Tuning a nanobody against a plant copper chaperone

The target is a cytochrome c oxidase copper chaperone from Euphyllophyta: MSTSQGTSSVTQAASTQESKPKKKICCACPDTKRLRDECIVEHGPEHCGKWIEAHLRCLRSEGFNV

The starting binder is a 120-residue nanobody: QVQLQESGGGLVQAGGSLRLSCAASGSSSIIIIMGWYRQAPGKQRELVAAITEKGTKHYANSVKGRFTISRDNAANTVYLQMNSLKPEDTAVYYCNVVLEGPNARLEPYWGQGTQVTVSS

The two are predicted to dock like this:
């Protein structure tokens, strides 16, 4: 009876994010990280929003809460 | 929380060389970009050179071929080798680092600056 709300509070099941590949955030999504960083050294971060967002989207797809 | 210690500035005659260093301490976050900016009196601060964690470099056109940026990731230290110095290189040089903090947020930090003076 407490199936939906009570057991969902056992977010230890949400820690099932551990079923995804366990890379550290610094090392995940290397292609978008490189594109972001190369844009920033050339143009500054204020001109690189699309690459910053692309990297964030890749990290989210890998299970990071960003 | 990041502390930046700049060194290597000073007075040098035109045609001479200086090597700037900037060591970053006090952070466990990855420093994704390290670089140097400069500001001469009455002018806006301008990028001189920057380098990514993987070693990709960018230089302002005014210093290409004369300045070389490098970094030592184990020491969290960036270097700027300045050769063939000209009086127009006279400026305060600022170390800049960009950290990737929590949630992949990018956080810039700046040094206090070191004076470089090139006499003719």
């Amino acid at each position: 009876m407490s199936t939906s709300q009570g057991t969902s509070s056992v977010t230890q099941a949400a820690s099932t994010q551990e079923s995804k590949p366990k890379k550290k955030i610094c090392c995940a999504c290397p292609d978008t990280k490189r594109l972001r960083d190369e844009c920033i050294v050339e143009h500054g971060p204020e001109h690189c929003g699309k690459w910053i967002e692309a990297h964030l989207r890749c990290l989210r797809s890998e299970g990071f809460n960003v | 929380q990041v502390q930046l210690q700049e060194s290597g500035g000073g007075l040098v005659q035109a045609g001479g060389s200086l090597r700037l260093s900037c060591a970053a301490s006090g952070s466990s976050s990855i420093i994704i970009i390290m670089g140097w900016y400069r500001q001469a009196p009455g002018k806006q601060r301008e990028l001189v050179a920057a380098i990514t964690e993987k070693g990709t470099k960018h230089y302002a056109n005014s210093v290409k071929g004369r300045f070389t940026i490098s970094r030592d990731n184990a020491a969290n230290t960036v270097y700027l080798q300045m050769n063939s110095l000209k009086p127009e290189d006279t400026a305060v040089y600022y170390c800049n680092v960009v950290l990737e903090g929590p949630n992949a947020r990018l956080e810039p930090y700046w040094g206090q600056g070191t004076q470089v003076t090139v006499s003719s």

The site is mostly helical. Target Ile40 and Val41 form a hydrophobic patch among charged neighbours: the target's basic Lys33 and Arg36 and its acidic Asp37, Glu38 and Glu42. The nanobody meets this surface with all three binding loops, CDR1, CDR2 and CDR3.

All structures and shifts in binding here come from a computational model, with nothing measured. Numbering runs sequentially along each chain rather than by an antibody scheme, and residues belong to the binder unless marked as the target's. Each trial starts from the best design so far, called the working design, and is compared with it.

Problem: Asn103 in CDR3 only grazes target Leu56 and Val66. Will the target be bound less tightly after p.Asn103Asp?

Solution: No, about equally tightly in the prediction, and the change is not kept. Aspartate still brushes target Val66. The position probably lies too near the edge of the interface for the new charge to matter.

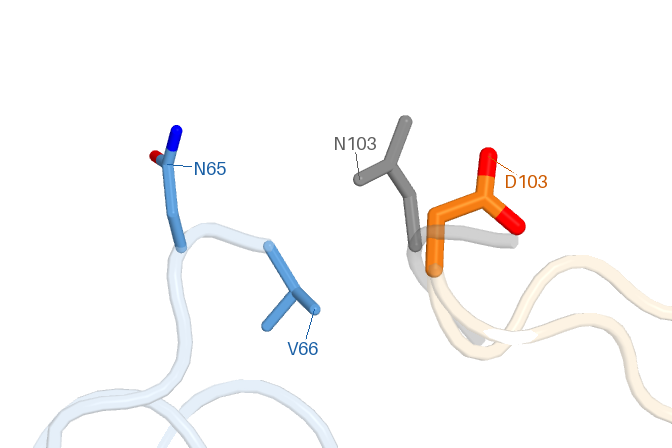
The p.Asn103Asp change beside target Asn65 and Val66, with the old side chain gray, the new one orange and target residues blue. The close-ups each come from a single predicted structure, whose polar contacts are dashed; the text follows the consensus of the predictions, so the two can differ.

Problem: Thr56 in CDR2 rests against target Glu38 and hydrogen-bonds to it, while Glu100 in CDR3 forms a salt bridge with target Arg36. What are p.Thr56Lys and p.Glu100Leu together likely to do to binding?

Solution: Likely diminish it greatly, so both are dropped. The model can no longer place the binder reliably. Leucine cannot make a salt bridge, which is a plausible cause, but the lysine may contribute too.

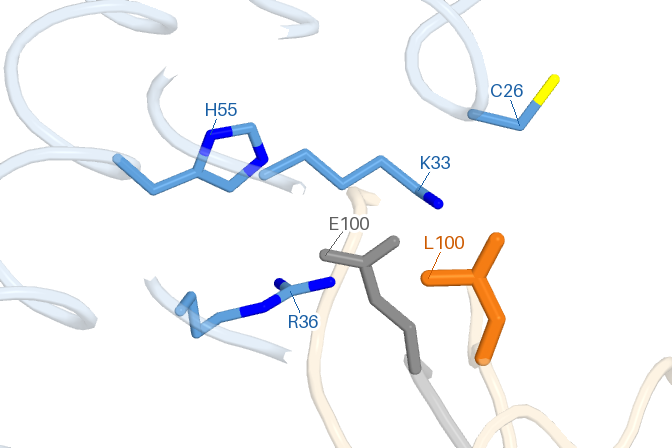
The p.Glu100Leu change with target Cys26, Lys33, Arg36 and His55.

Problem: His58 in CDR2 lies against target Val41 and Glu42. How does p.His58Asn affect affinity?

Solution: There is no discernible effect on predicted affinity, and histidine stays. Asparagine keeps both contacts and adds a hydrogen bond to the backbone of target Val41, perhaps just making up for the loss of the ring.

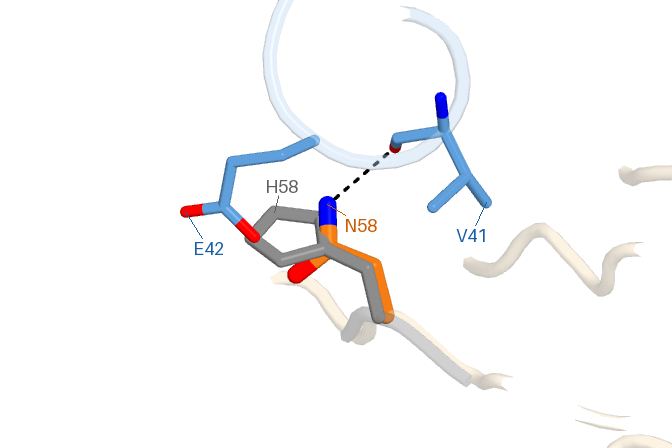
The p.His58Asn change with target Val41 and Glu42.

Problem: Ala50 in CDR2 sits against target Val41. Will the target be bound less tightly after p.Ala50Val?

Solution: No, the modelled grip is about the same, and alanine stays. Valine also meets target Val41, and His58 gains a hydrogen bond to target Glu42. There seems to be room for a little more bulk, but no reward for it.

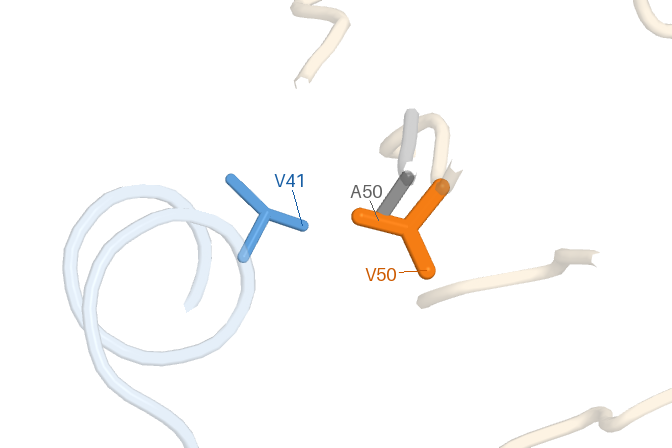
The p.Ala50Val change with target Val41.

Problem: Thr56 hydrogen-bonds to target Glu38, and His58 leans on target Val41 and Glu42. What are p.Thr56Asn and p.His58Asn likely to do to binding?

Solution: Likely diminish it, and the pair is set aside. Asn58 makes the same contacts as it did alone, but Asn56 only skims target Glu38 and Val41. Since p.His58Asn was neutral by itself, the cost probably comes from replacing Thr56.

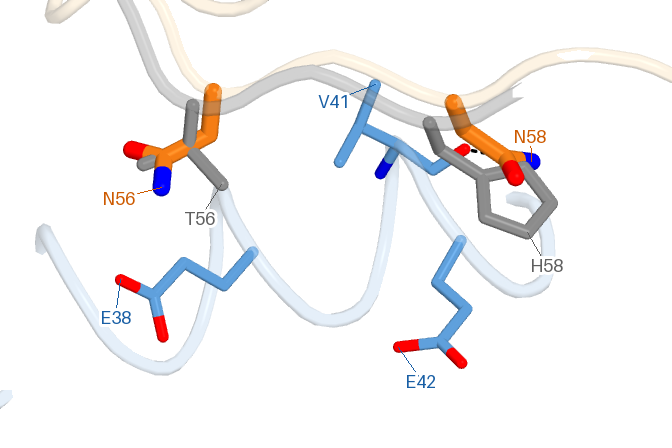
The p.Thr56Asn and p.His58Asn changes with target Glu38, Val41 and Glu42.

Problem: Leu106 in CDR3 nestles against target Arg36 and Ile52. What effect does p.Leu106Ser have on affinity?

Solution: Predicted affinity decreases sharply, so leucine stays. No dependable bound arrangement emerges. Leucine probably covers target Ile52 and the hydrocarbon stem of target Arg36, a job for which serine is too short and polar.

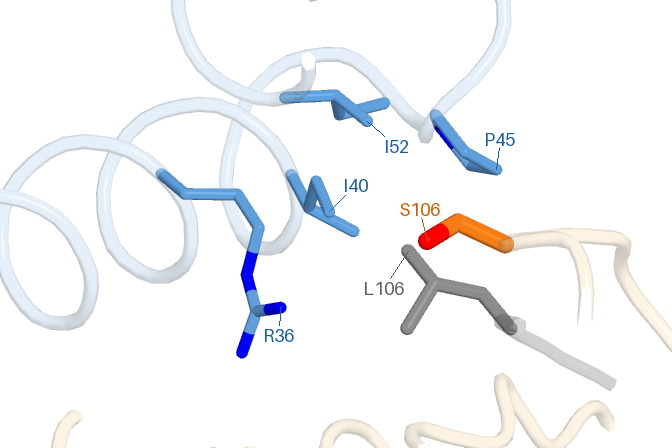
The p.Leu106Ser change with target Arg36, Ile40, Pro45 and Ile52.

Problem: Ile33 in CDR1 covers target Ile40 and Val41. Will the target be bound less tightly after p.Ile33Phe?

Solution: Yes, far less tightly according to the model, and the change is discarded. Phenylalanine holds only target Val41. Ile32 and Thr52 also lose their packing against target Asp37, and Thr56 loses its hydrogen bond. The ring is hydrophobic, but apparently too bulky to let its neighbours settle.

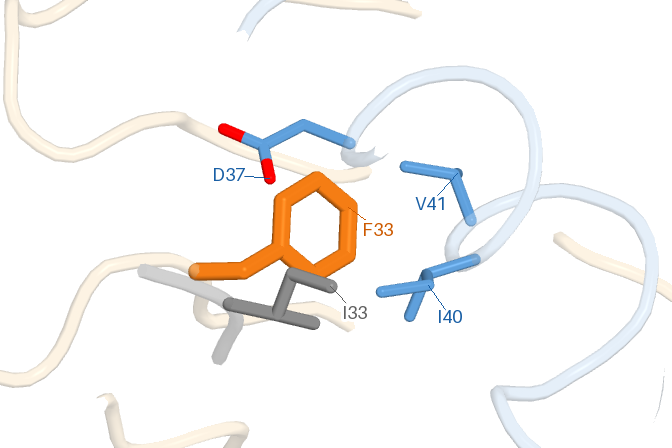
The p.Ile33Phe change with target Asp37, Ile40 and Val41.

Problem: Pro108 in CDR3 has no lasting contact with the target. What's p.Pro108Gln likely to do to binding?

Solution: Likely enhance it, and the change joins the working design. Glutamine reaches a target loop, lying against its Pro45 and hydrogen-bonding to its Glu46. Ile33 gains contact with target Asp37, while Thr56 gives up its bond and packing with target Glu38. The longer, polar side chain appears to add a foothold worth more than that loss.

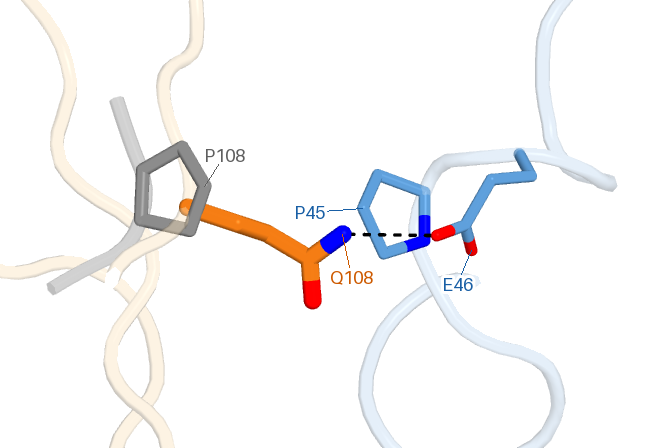
The p.Pro108Gln change with target Pro45 and Glu46.

Problem: Thr56 now only brushes target Glu38 and Val41, while Leu106 still presses on target Arg36 and Ile52. How do p.Thr56Glu and p.Leu106Thr affect affinity?

Solution: Computed affinity decreases steeply, and neither is kept. Glu56 puts a negative charge beside target Glu38, and Thr106 retains only target Ile52. Elsewhere, Arg105 comes close to the like-charged target Arg60, and Thr52 slips off target Asp37. Repulsion and lost packing could both contribute.

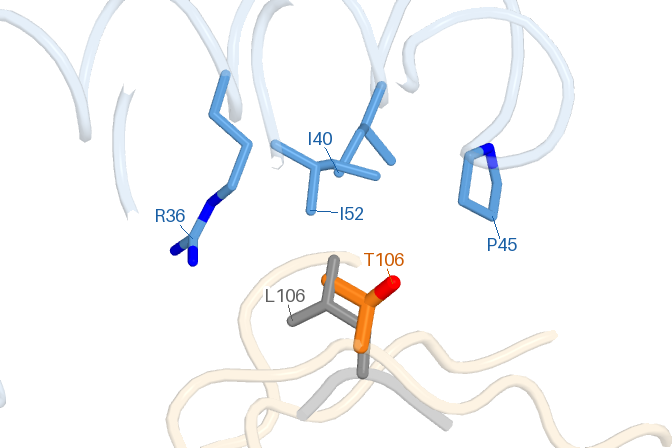
The p.Leu106Thr change with target Arg36, Ile40, Pro45 and Ile52.

Problem: Val98 in CDR3 lightly touches target Ile40 and Pro45. Will the target be bound less tightly after p.Val98Gln?

Solution: Yes, weaker binding is predicted, so valine stays. Gln98 packs more closely against both residues, but Gln108 loses its hold on target Pro45. The glutamines may compete for space, and burying an amide against nonpolar groups may carry its own cost.

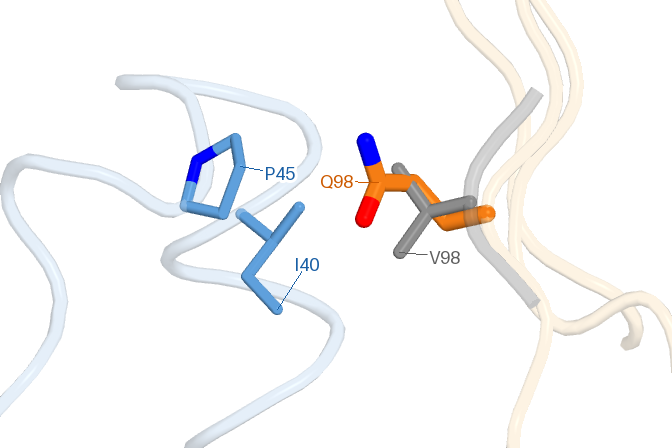
The p.Val98Gln change with target Ile40 and Pro45.

Problem: In the working design, Ile32 of CDR1 skims target Lys33, Arg36, Asp37 and Ile40. What's p.Ile32Lys likely to do to binding?

Solution: Likely diminish it, and isoleucine remains. The lysine forms a salt bridge with target Asp37 but sits near the positive target Lys33 and Arg36. Target Lys33 switches partners from Glu53 to Glu100, and Ile33 and Thr52 lose their packing with target Asp37. Repulsion and rearrangement seem to outweigh the new bridges.

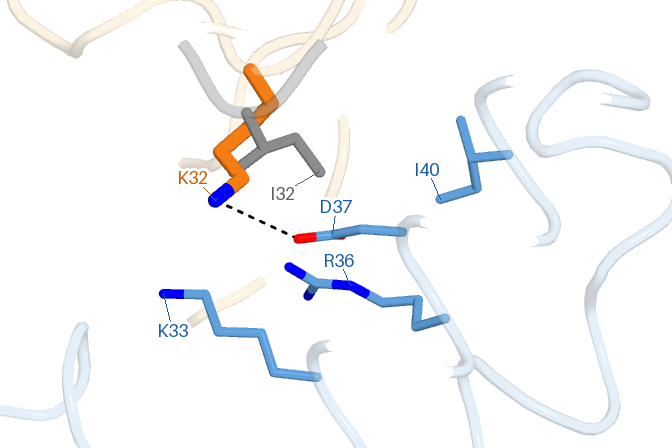
The p.Ile32Lys change with target Lys33, Arg36, Asp37 and Ile40.

Problem: Ile32 makes those same glancing contacts, and Thr52 in CDR2 rests on target Asp37 and Val41. What effect do p.Ile32Pro and p.Thr52Asn have on affinity?

Solution: Modelled affinity decreases greatly, and both are dropped. Pro32 has no consistent contact and Asn52 merely grazes target Val41, although His58 gains a hydrogen bond to the backbone of target Glu42. Proline may distort CDR1, or asparagine may fit poorly, and this trial cannot separate the two.

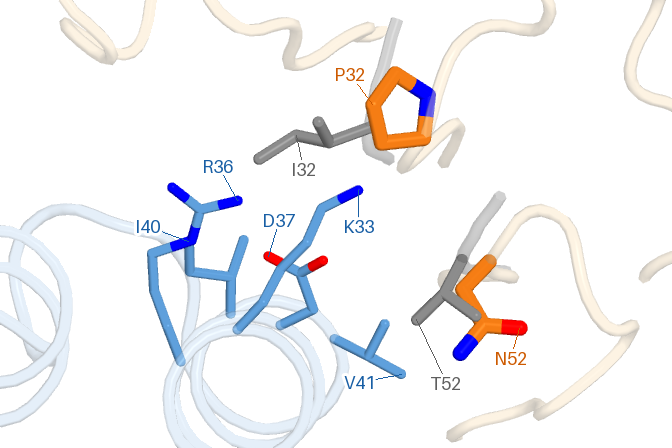
The p.Ile32Pro and p.Thr52Asn changes with target Lys33, Arg36, Asp37, Ile40 and Val41.

Problem: Ala50 meets target Val41 with a side chain of just one methyl group. Will the target be bound less tightly after p.Ala50Trp?

Solution: Yes, much less tightly in the prediction, so alanine stays. The model finds no convincing way to seat the binder. Given that valine was tolerated, the likely trouble is size, with tryptophan overfilling the space.

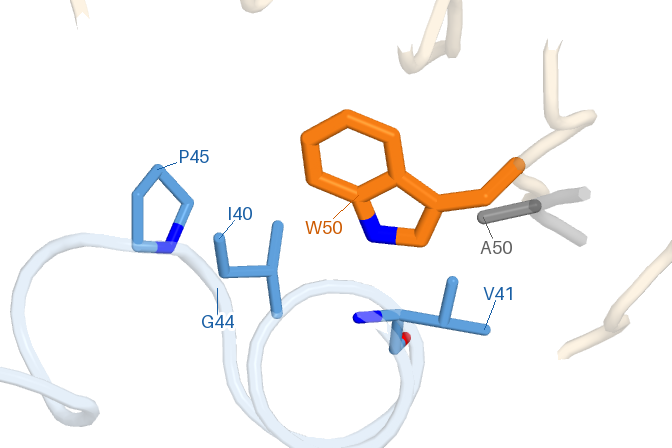
The p.Ala50Trp change with target Ile40, Val41, Gly44 and Pro45.

Problem: Ile32 brushes the target helix, and Leu106 lies against target Arg36 and Ile52. What are p.Ile32Gly and p.Leu106Ile likely to do to binding?

Solution: Likely diminish it, and neither goes forward. Ile106 keeps both partners and adds target Ile40, which Val98 now also presses on, while Ala104 reaches target Ile25. However, Gly32 makes no stable contact, and Thr52 loses target Asp37. Glycine may loosen CDR1, though neither change is tested alone.

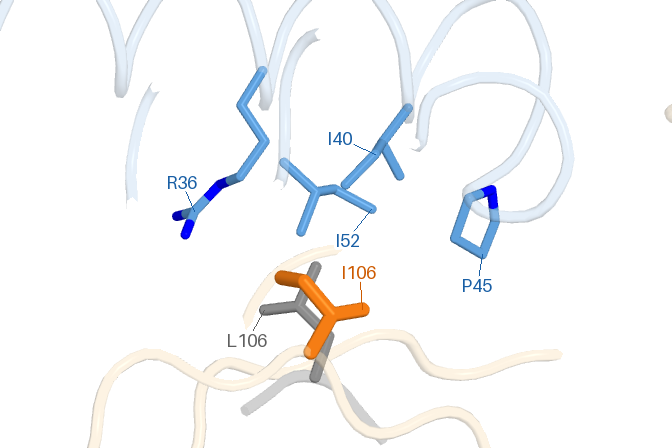
The p.Leu106Ile change with target Arg36, Ile40, Pro45 and Ile52.

Problem: In CDR1, Ser29 has no regular contact with the target, while Ile33 meets target Asp37, Ile40 and Val41. How do p.Ser29Asp and p.Ile33Val affect affinity?

Solution: Predicted affinity increases, and both enter the working design. Val33 keeps target Ile40 and Val41 but gives up target Asp37, and Asp29 finds no steady partner. The contacts do not explain the gain, and it cannot be assigned to either change.

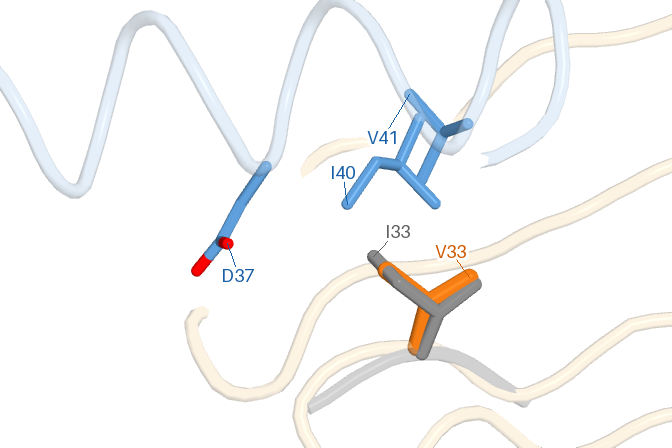
The p.Ile33Val change with target Asp37, Ile40 and Val41.

Problem: Thr52 sits against target Asp37 and Val41, and its neighbour Glu53 forms a salt bridge with target Lys33. Will the target be bound less tightly after p.Thr52Asn and p.Glu53Ser?

Solution: Yes, far weaker binding is expected, and the working design stands. Asn52 only grazes the old partners, Ser53 has no lasting contact, and His58 loses target Val41, although Val98 gains target Ile40. CDR2 probably suffers from losing packing and a salt bridge at once, but each change's share is unknown.

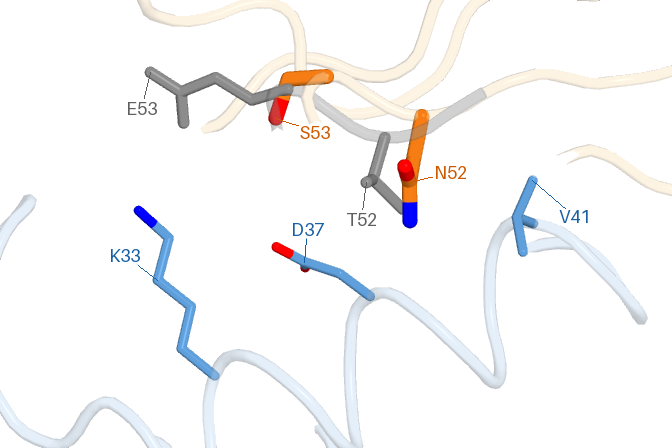
The p.Thr52Asn and p.Glu53Ser changes with target Lys33, Asp37 and Val41.

The best design overall carries p.Ser29Asp, p.Ile33Val and p.Pro108Gln. It is predicted to bind far better than the starting nanobody, with a confidently modelled interface.

Its sequence is: QVQLQESGGGLVQAGGSLRLSCAASGSSDIIIVMGWYRQAPGKQRELVAAITEKGTKHYANSVKGRFTISRDNAANTVYLQMNSLKPEDTAVYYCNVVLEGPNARLEQYWGQGTQVTVSS

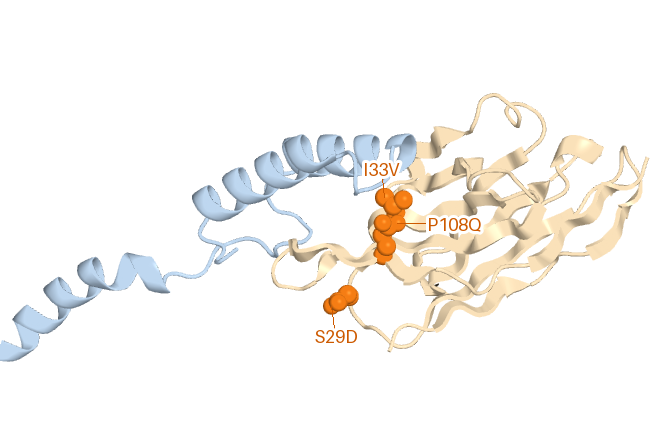
The whole final complex, with the target pale blue, the binder pale orange and the side chains that differ from the start as orange spheres.

So what does this target want? The predictions favor compact side chains around target Ile40 and Val41: valine at binder position 33 (tested only alongside Asp29), alanine or valine at 50, and threonine at 52, with histidine or asparagine at 58. They favor a hydrophobic Leu106 against target Arg36 and Ile52, and Gln108 reaching target Pro45, though its hydrogen bond to target Glu46 is not seen in the final complex. The best design also keeps the acidic Glu53 and Glu100 paired with target Lys33 and Arg36, respectively.

The predictions argue against large aromatics at 33 and 50, serine at 106, glutamine at 98 and lysine at 32, beside the target's basic residues. With less certainty, because the changes came in pairs, they also discourage replacing Thr52 or Thr56, removing either salt bridge, or putting glycine or proline at 32. On this surface, a new contact seems to help only when it is worth more than the ones it disturbs.